Side-chain swaps in a minibinder against a PEP-CTERM protein

The target, a PEP-CTERM sorting domain-containing protein from an Omnitrophica bacterium, has this sequence: MKKFGLFIMVLGCVFASKANATHILELPDSGSDSHRIELLSSNVFDGQFYVWTYKVTSGAGSSIHALSHWVIGICDEYFDHAIDPGGTTISLISPPDTDPNLGISGLKFDDGYNDDEMRTVTIYMTQSLEVTQVLVGIKSGGNEYFGYIDGPSCDPNQGHMPEPTTVALIGAGVAGLTARRKKLL

The starting design, a 71-residue minibinder, reads: NAGLSPDERRRAELRQGRYQRLLAYLEANRGELAKLDDAGVETFLKQRTPNFTKEQYQEVRRRLLAIRDAQ

This is the structural model for those sequences.
């Protein structure tokens, strides 16, 4: 008797456990004395870009300074832009360059948070990308904290596994971008 | 610039692609962009022009202000 069915169940459990364990990052520890980053969605197609959404919350505990800036090690190959509703300056630090304070490459959100402040940031990629562990650095007071979170790799997905296309319903603003794609190439 | 390393050239090509897509965005979204106040213009430029050259930044800024000021 072959164990084909058992093999499938084991693989399913591994994927589920890993996905749940790696979409939330708390640094340096947990709770109010830590900063929190949560991946809310990945590869949501908006008619032009594949959108990654993170919730970022500055810690407010007595043992932690507010988040002053942070870097996420996303792939620069497929990066287009990002939006932070807090008005943060956004920079792209491509290898071999690194952030002078954190020593890592990636997308830098370079304005501080208030205590307990939460922001939902969006990162726009030009391809649907495999999920991988990406390095995150947080500067907070005089301290640097590091960890890994689910994020966009440099490896395009072979078949799309996107969220449903939300832009089809909200897509009036994207129509002009679609018309211009032919000229950009 | 002929003196760029392979990595610098790659980054410049990626940046040029982002720049051209942003110019297309400005044209496609003139109506919404015309509504930006000064703070909105500043935030737009801070977030949408990462690592642009001075020339690319100034051209985006010029076009954005022209859209906004065409009131």
């Amino acid at each position: 008797m072959k164990k084909f069915g058992l093999f499938i169940m084991v693989l399913g459990c591994v994927f589920a456990s890993k996905a749940n364990a790696t979409h939330i990052l708390e640094l340096p520890d947990s709770g109010s004395d830590s900063h929190r980053i949560e991946l809310l969605s990945s590869n949501v197609f908006d008619g032009q870009f594949y959108v990654w959404t993170y919730k970022v919350t500055s810690g407010a505990g007595s043992s932690i300074h507010a988040l002053s800036h942070w870097v996420i090690g996303i792939c620069d190959e497929y990066f287009d832009h990002a939006i932070d509703p807090g008005g943060t300056t956004i920079s792209l630090i491509s290898p071999p360059d690194t952030d002078p304070n954190l020593g890592i490459s990636g997308l830098k959100f370079d304005d501080g948070y208030n205590d307990d402040e939460m922001r939902t940031v969006t990162i726009y990629m030009t391809q649907s990308l495999e999920v991988t562990q990406v390095l995150v650095g947080i500067k907070s007071g005089g301290n640097e904290y590091f960890g890994y979170i689910d994020g966009p790799s440099c490896d395009p997905n072979q078949g799309h596994m996107p969220e449903p296309t939300t832009v089809a319903l909200i897509g009036a603003g994207v129509a002009g971008l679609t018309a211009r794609r032919k000229k950009l190439l | 610039n002929a003196g760029l390393s392979p990595d610098e050239r790659r980054r410049a090509e990626l940046r040029q692609g982002r720049y051209q897509r942003l110019l297309a965005y400005l044209e496609a979204n003139r109506g919404e962009l015309a509504k930006l106040d000064d703070a909105g213009v500043e935030t737009f430029l801070k977030q949408r022009t990462p690592n642009f050259t001075k020339e690319q930044y100034q051209e985006v800024r010029r076009r954005l202000l022209a859209i906004r000021d065409a009131q």

The site is a stretch of strands and loops running from the target's Asp76 to Asp97, together with its Phe49. The binder's first helix faces Asp76, Glu77, Phe79, Asp80 and Phe49, and reaches the loop around Ser94. Its second helix and the following loop lie along the target from His81 to Leu92.

All the structures and effects here come from a prediction model and may not reflect real binding. Each variant is made from, and compared with, the best design so far, which I call the template.

The Gln47Thr variant, modelled on the target, is seemingly a weaker binder. Gln47, in the second helix, hydrogen bonds to the backbone of the target's Asp84 and Thr88 and rests against Asp84 and Ile90. Threonine only grazes this region, probably because it is too short. The binder shifts, making new contacts through Leu14 and Lys46 but losing others, including Lys46's backbone bond to the target's Ile90. Glutamine stays.

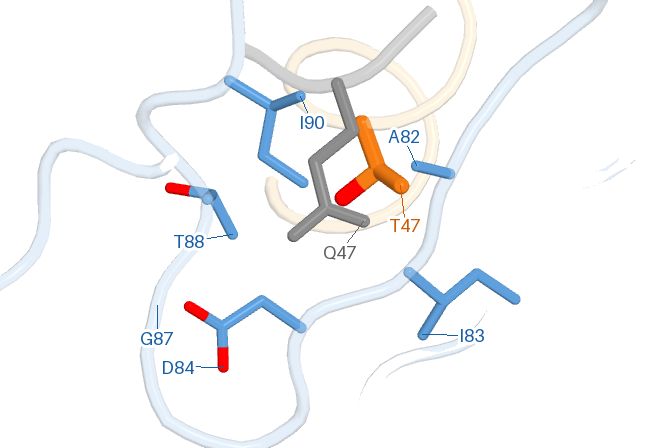
Gln47Thr beside the target's Asp84, Thr88 and Ile90, with the old side chain gray, the new one orange and target residues blue. Each close-up shows one of several predicted models, with close polar atoms joined by dashes; the discussion ignores those that don't recur across predictions.

When it comes to Arg21Tyr, predicted binding gets much worse. Arg21, in the first helix, lies against the target's Phe49 and forms a salt bridge with its Asp80. Tyrosine could in principle pack against a ring but has no positive charge for the aspartate, and the variant finds no reliable placement.

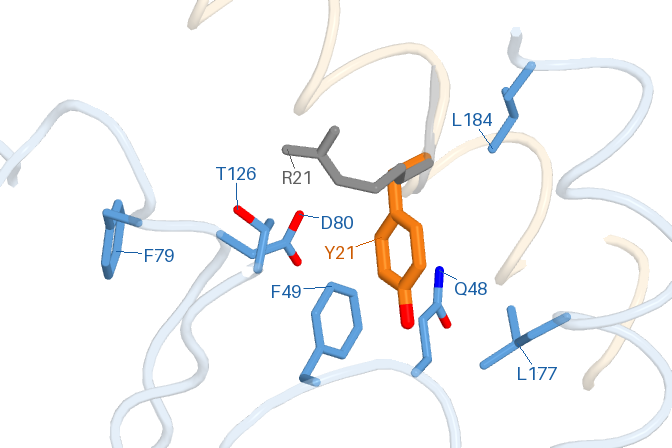
Arg21Tyr laid onto the template's pose, near the target's Phe49 and Asp80.

As a result of Arg18Phe, predicted affinity falls sharply. One helical turn earlier, Arg18 packs against the target's Phe79 and Asp80. With phenylalanine the model cannot settle on a complex. A rigid, uncharged ring may be a poor substitute for a flexible cation beside an acidic residue.

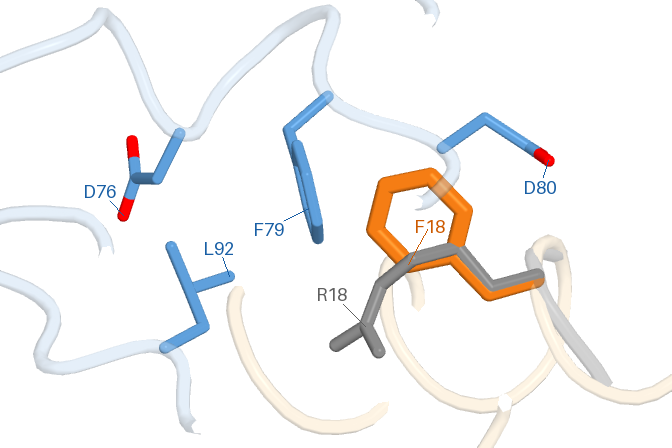
Arg18Phe laid onto the template's pose, near the target's Phe79 and Asp80.

With Asp7Thr, binding is expected to hold about level. Asp7, early in the first helix, has no consistent contact, and threonine just brushes the target's Pro95 and Pro96. The binder's Arg11 gains a backbone hydrogen bond to the target's Ser94 and a salt bridge with Asp97, but with no net benefit the swap is dropped.

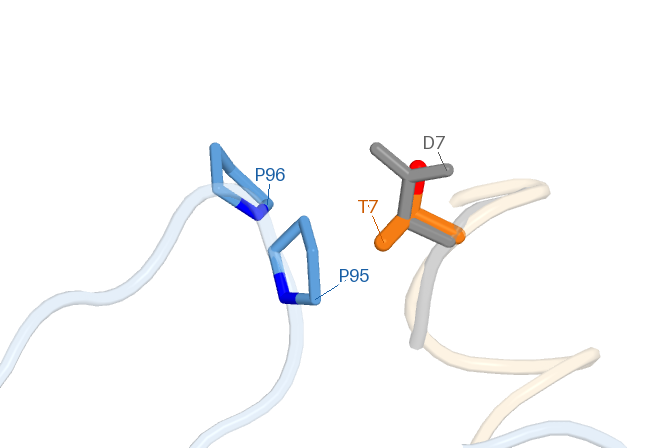
Asp7Thr by the target's Pro95 and Pro96, with the old binder laid onto the new pose.

For Arg18Thr, the computed change in binding is a decrease. Threonine still touches the target's Asp80 but no longer its Phe79, and the binder's Pro50 loses Phe79 too. Arginine's length seems to help hold the binder against that ring.

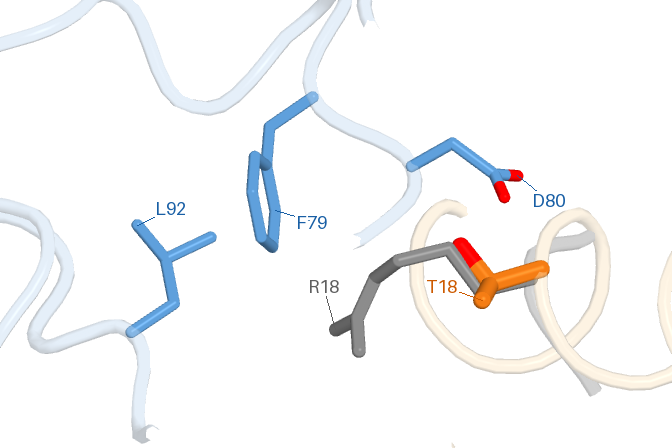
Arg18Thr near the target's Phe79, Asp80 and Leu92.

Modelled binding after Glu27Gln/Lys46Ile deteriorates severely. Glu27, in the first helix, has no lasting contact, while Lys46, in the second, bonds backbone to backbone with the target's Ile90. No dependable pose remains. A beta-branched isoleucine might disturb that backbone geometry, but neither swap is tested alone.

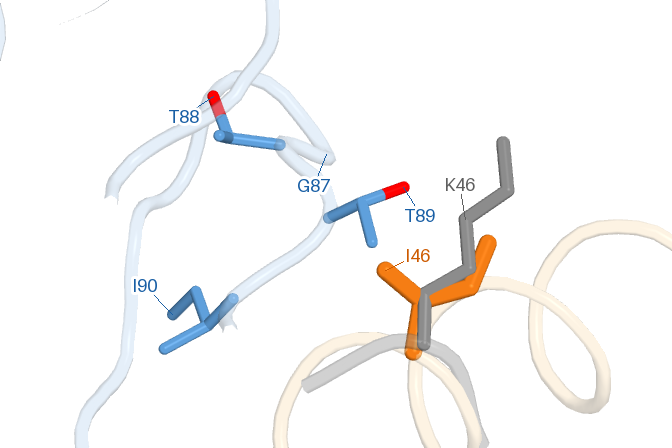
Lys46Ile laid onto the template's pose, along the target's Gly87 to Ile90.

The Glu13Ala variant is seemingly a stronger binder in the model. Neither side chain at this first-helix position keeps any contact with the target, so the contacts offer no explanation. Alanine favors helices, and removing a negative charge may suit an acidic site, but both are conjecture. This variant becomes the template.

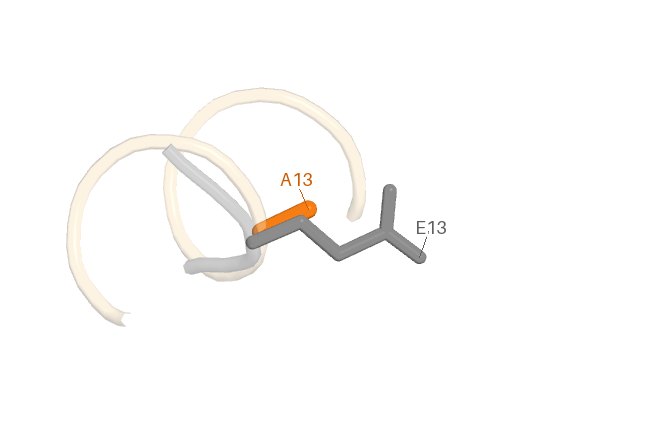
Glu13Ala, with no target residue close enough to be drawn.

Turning to Arg48Lys, predicted binding gets far worse. Arg48, in the second helix, packs against the target's His81. Lysine keeps that contact and adds a hydrogen bond to it, and the binder's Gln47 picks up the target's Ile83, so the contacts do not account for the loss. Perhaps arginine's flat guanidinium group supplies something that charge alone cannot.

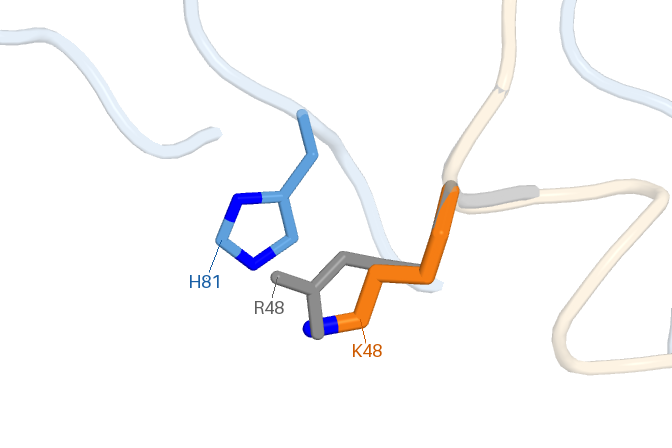
Arg48Lys at the target's His81, with the old binder laid onto the new pose.

As a result of Arg21Asn, expected affinity drops steeply. No convincing complex forms once the arginine spanning the target's Phe49 and Asp80 gives way to a short, neutral amide. As with tyrosine, the missing salt bridge is a plausible cause.

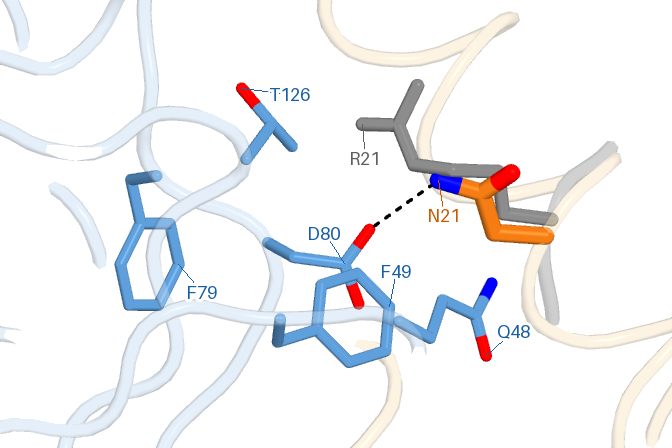
Arg21Asn near the target's Phe49, Phe79 and Asp80.

With Arg30Gln/Lys46His, modelled binding improves. Position 30, in the first helix, has no regular contact before or after. Lys46 lies against the target's Thr89 and bonds to the Ile90 backbone, whereas histidine only skims Thr88, Thr89 and Ile90. Next door, the binder's Gln47 moves a hydrogen bond from the backbone of the target's Thr88 to that of Gly87, and now packs against Thr88. That reseating may help, though neither swap can be credited separately. Both enter the template.

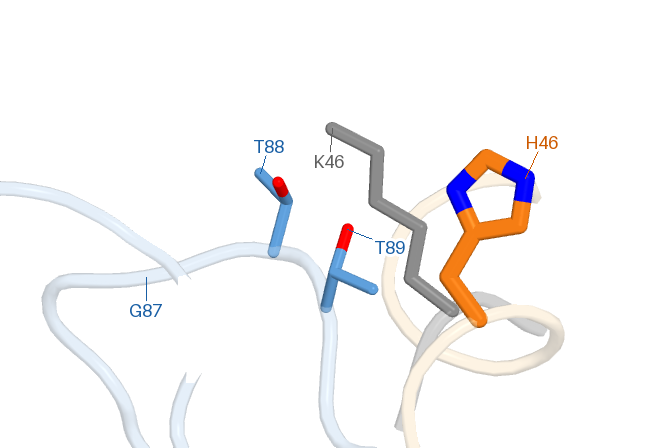
Lys46His beside the target's Gly87, Thr88 and Thr89.

For Arg10Tyr/Arg48Thr, the computed change in binding is a large decrease. The pair removes first-helix salt bridges to the target's Asp76 and Glu77, along with the second-helix arginine lying on its His81. The model cannot place the variant with confidence, and either loss could be responsible.

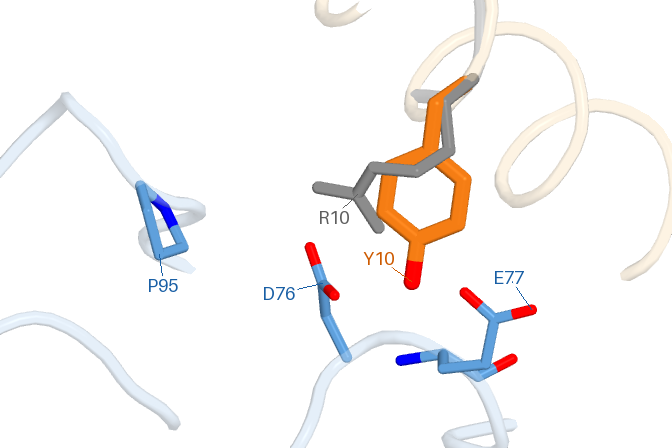
Arg10Tyr laid onto the template's pose, near the target's Asp76, Glu77 and Pro95.

Predicted binding after Thr43Val weakens. Thr43, in the second helix, is in only glancing contact with the target's Gly87 and Thr88. Valine, of similar shape, packs more definitely against Gly87, so lost contact is not the explanation. A hydroxyl may simply suit the edge of this loop better than a methyl.

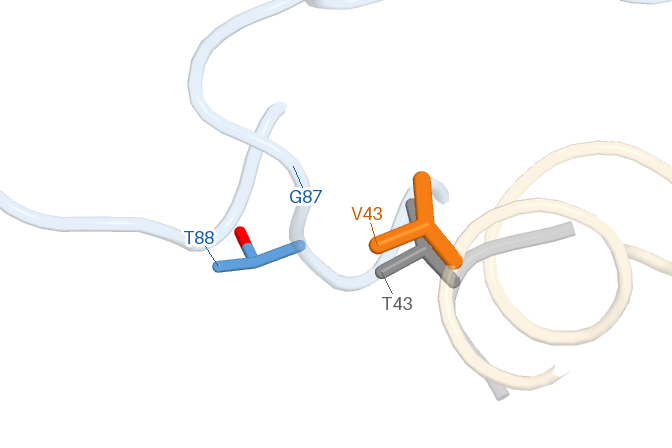
Thr43Val next to the target's Gly87 and Thr88.

The Asn51Asp variant appears to bind more strongly in the model. Position 51, in the loop after the second helix, rests against the target's Leu92 either way. What changes is the binder's neighboring Pro50, which now packs against Leu92 and makes a backbone hydrogen bond with it. Aspartate may settle the loop into a better fit along the target's strand. The template takes this swap.

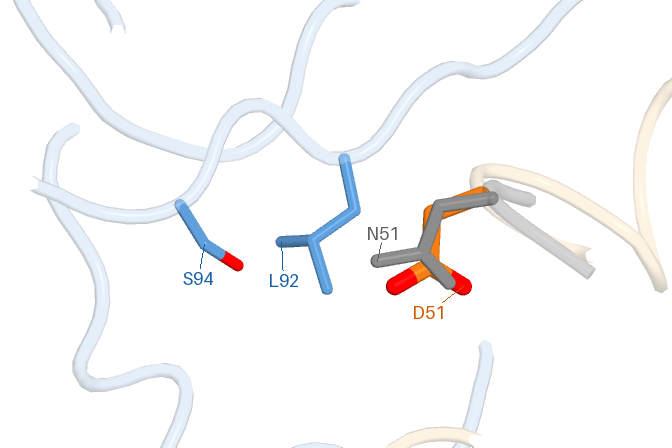
Asn51Asp near the target's Leu92 and Ser94.

When it comes to Asp7Ile/Gln47His, expected binding gets much worse. In this template Asp7 touches the target's Pro96, and Gln47 bonds to the backbone of its Asp84 and Gly87 while packing against Asp84, Thr88 and Ile90. The variant has no trustworthy pose. Given the earlier threonine swaps at both positions, I suspect the loss of glutamine, but the pair cannot prove it.

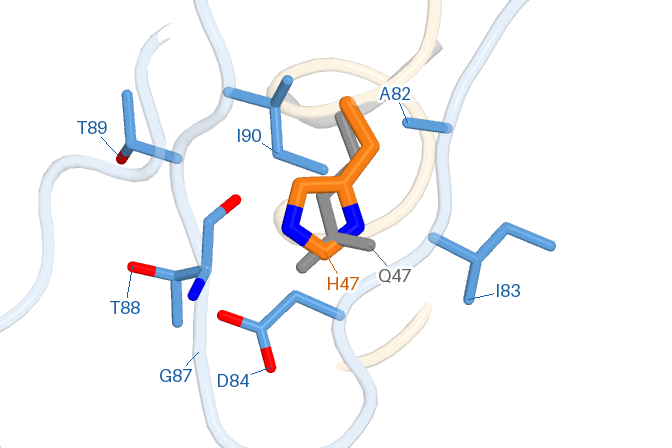
Gln47His laid onto the template's pose, among the target's Asp84, Gly87, Thr88 and Ile90.

As a result of Arg11Leu/Arg21Phe, predicted affinity falls a long way. Arg11 lies against the target's Ser94 and pairs with its Asp97, while Arg21 covers its Phe49 and pairs with Asp80. Hydrophobic replacements can make neither salt bridge, and the placement becomes uncertain. The other swaps at position 21 suggest that losing that arginine could be enough.

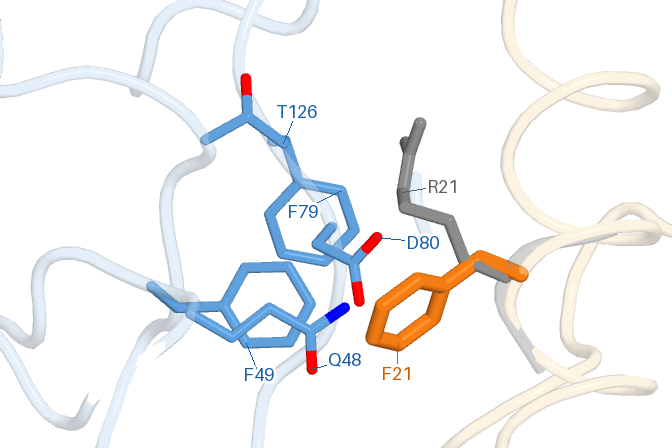
Arg21Phe laid onto the template's pose, near the target's Phe49 and Asp80.

With Arg18Gln, modelled binding worsens greatly. Glutamine keeps contact with the target's Asp80 but trades packing on Phe79 for a hydrogen bond to its backbone. The binder shifts, and its Asp7 leaves the target's Pro96, its Pro50 leaves Phe79, and its His46 loses the backbone bond to Ile90 that it makes in this template. The new hydrogen bond seems a poor exchange.

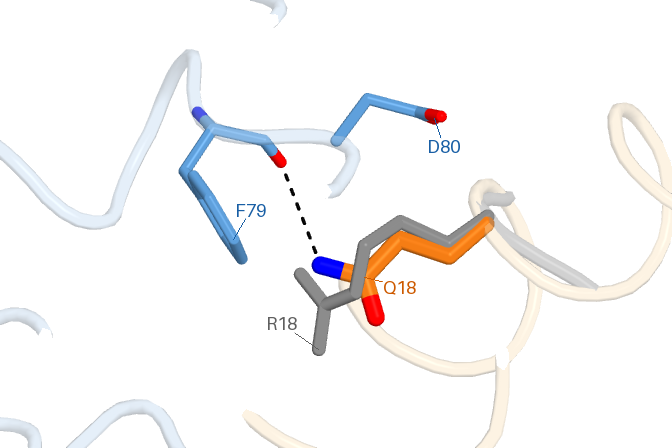
Arg18Gln by the target's Phe79 and Asp80, with the old binder laid onto the new pose.

For Arg11Gln, the computed change in binding is a steep decrease. Glutamine is polar but cannot replace this first-helix arginine's salt bridge to the target's Asp97, and no well-defined complex emerges. As with leucine here, the lost charge, and perhaps the contact with the target's Ser94, may be what matters.

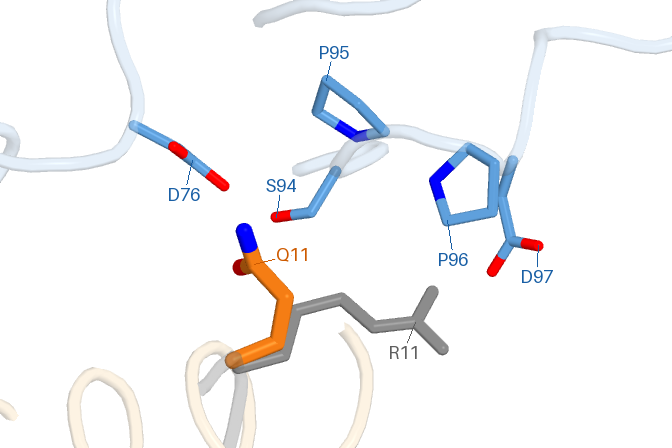
Arg11Gln laid onto the template's pose, near the target's Ser94, Pro96 and Asp97.

The best design overall carries Glu13Ala/Arg30Gln/Lys46His/Asn51Asp. It has a confidently modelled interface and is predicted to bind far better than the start. Its sequence is: NAGLSPDERRRAALRQGRYQRLLAYLEANQGELAKLDDAGVETFLHQRTPDFTKEQYQEVRRRLLAIRDAQ

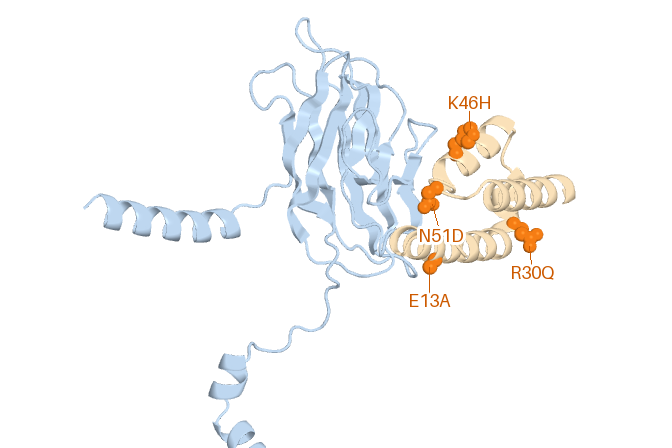
The final complex, target pale blue and binder pale orange, with the side chains that differ from the start as orange spheres.

For this target, the predictions favor long, positively charged side chains along the binder's first helix. Arg11 pairs with the target's Asp97, Arg18 lies across Phe79 and Asp80, and Arg21 joins Phe49 to Asp80. Arg10 pairs with the target's Asp76, though it is never swapped alone. Leu14 adds packing against the target's Asp76 and Glu77 but is untested.

On the other side of the interface, the predictions favor Gln47 reaching the target's backbone at Asp84 and Gly87, arginine rather than lysine at 48 against its His81, and threonine rather than valine at 43. The binder's His46 and Pro50 make backbone bonds to the target's Ile90 and Leu92, and aspartate at 51 appears to support the latter. The modelled gains come from swaps away from the interface or beside these backbone contacts. Avoid shortening the glutamine or replacing the interface arginines with aromatic or neutral polar residues, and do not assume that an extra hydrogen bond means stronger predicted binding.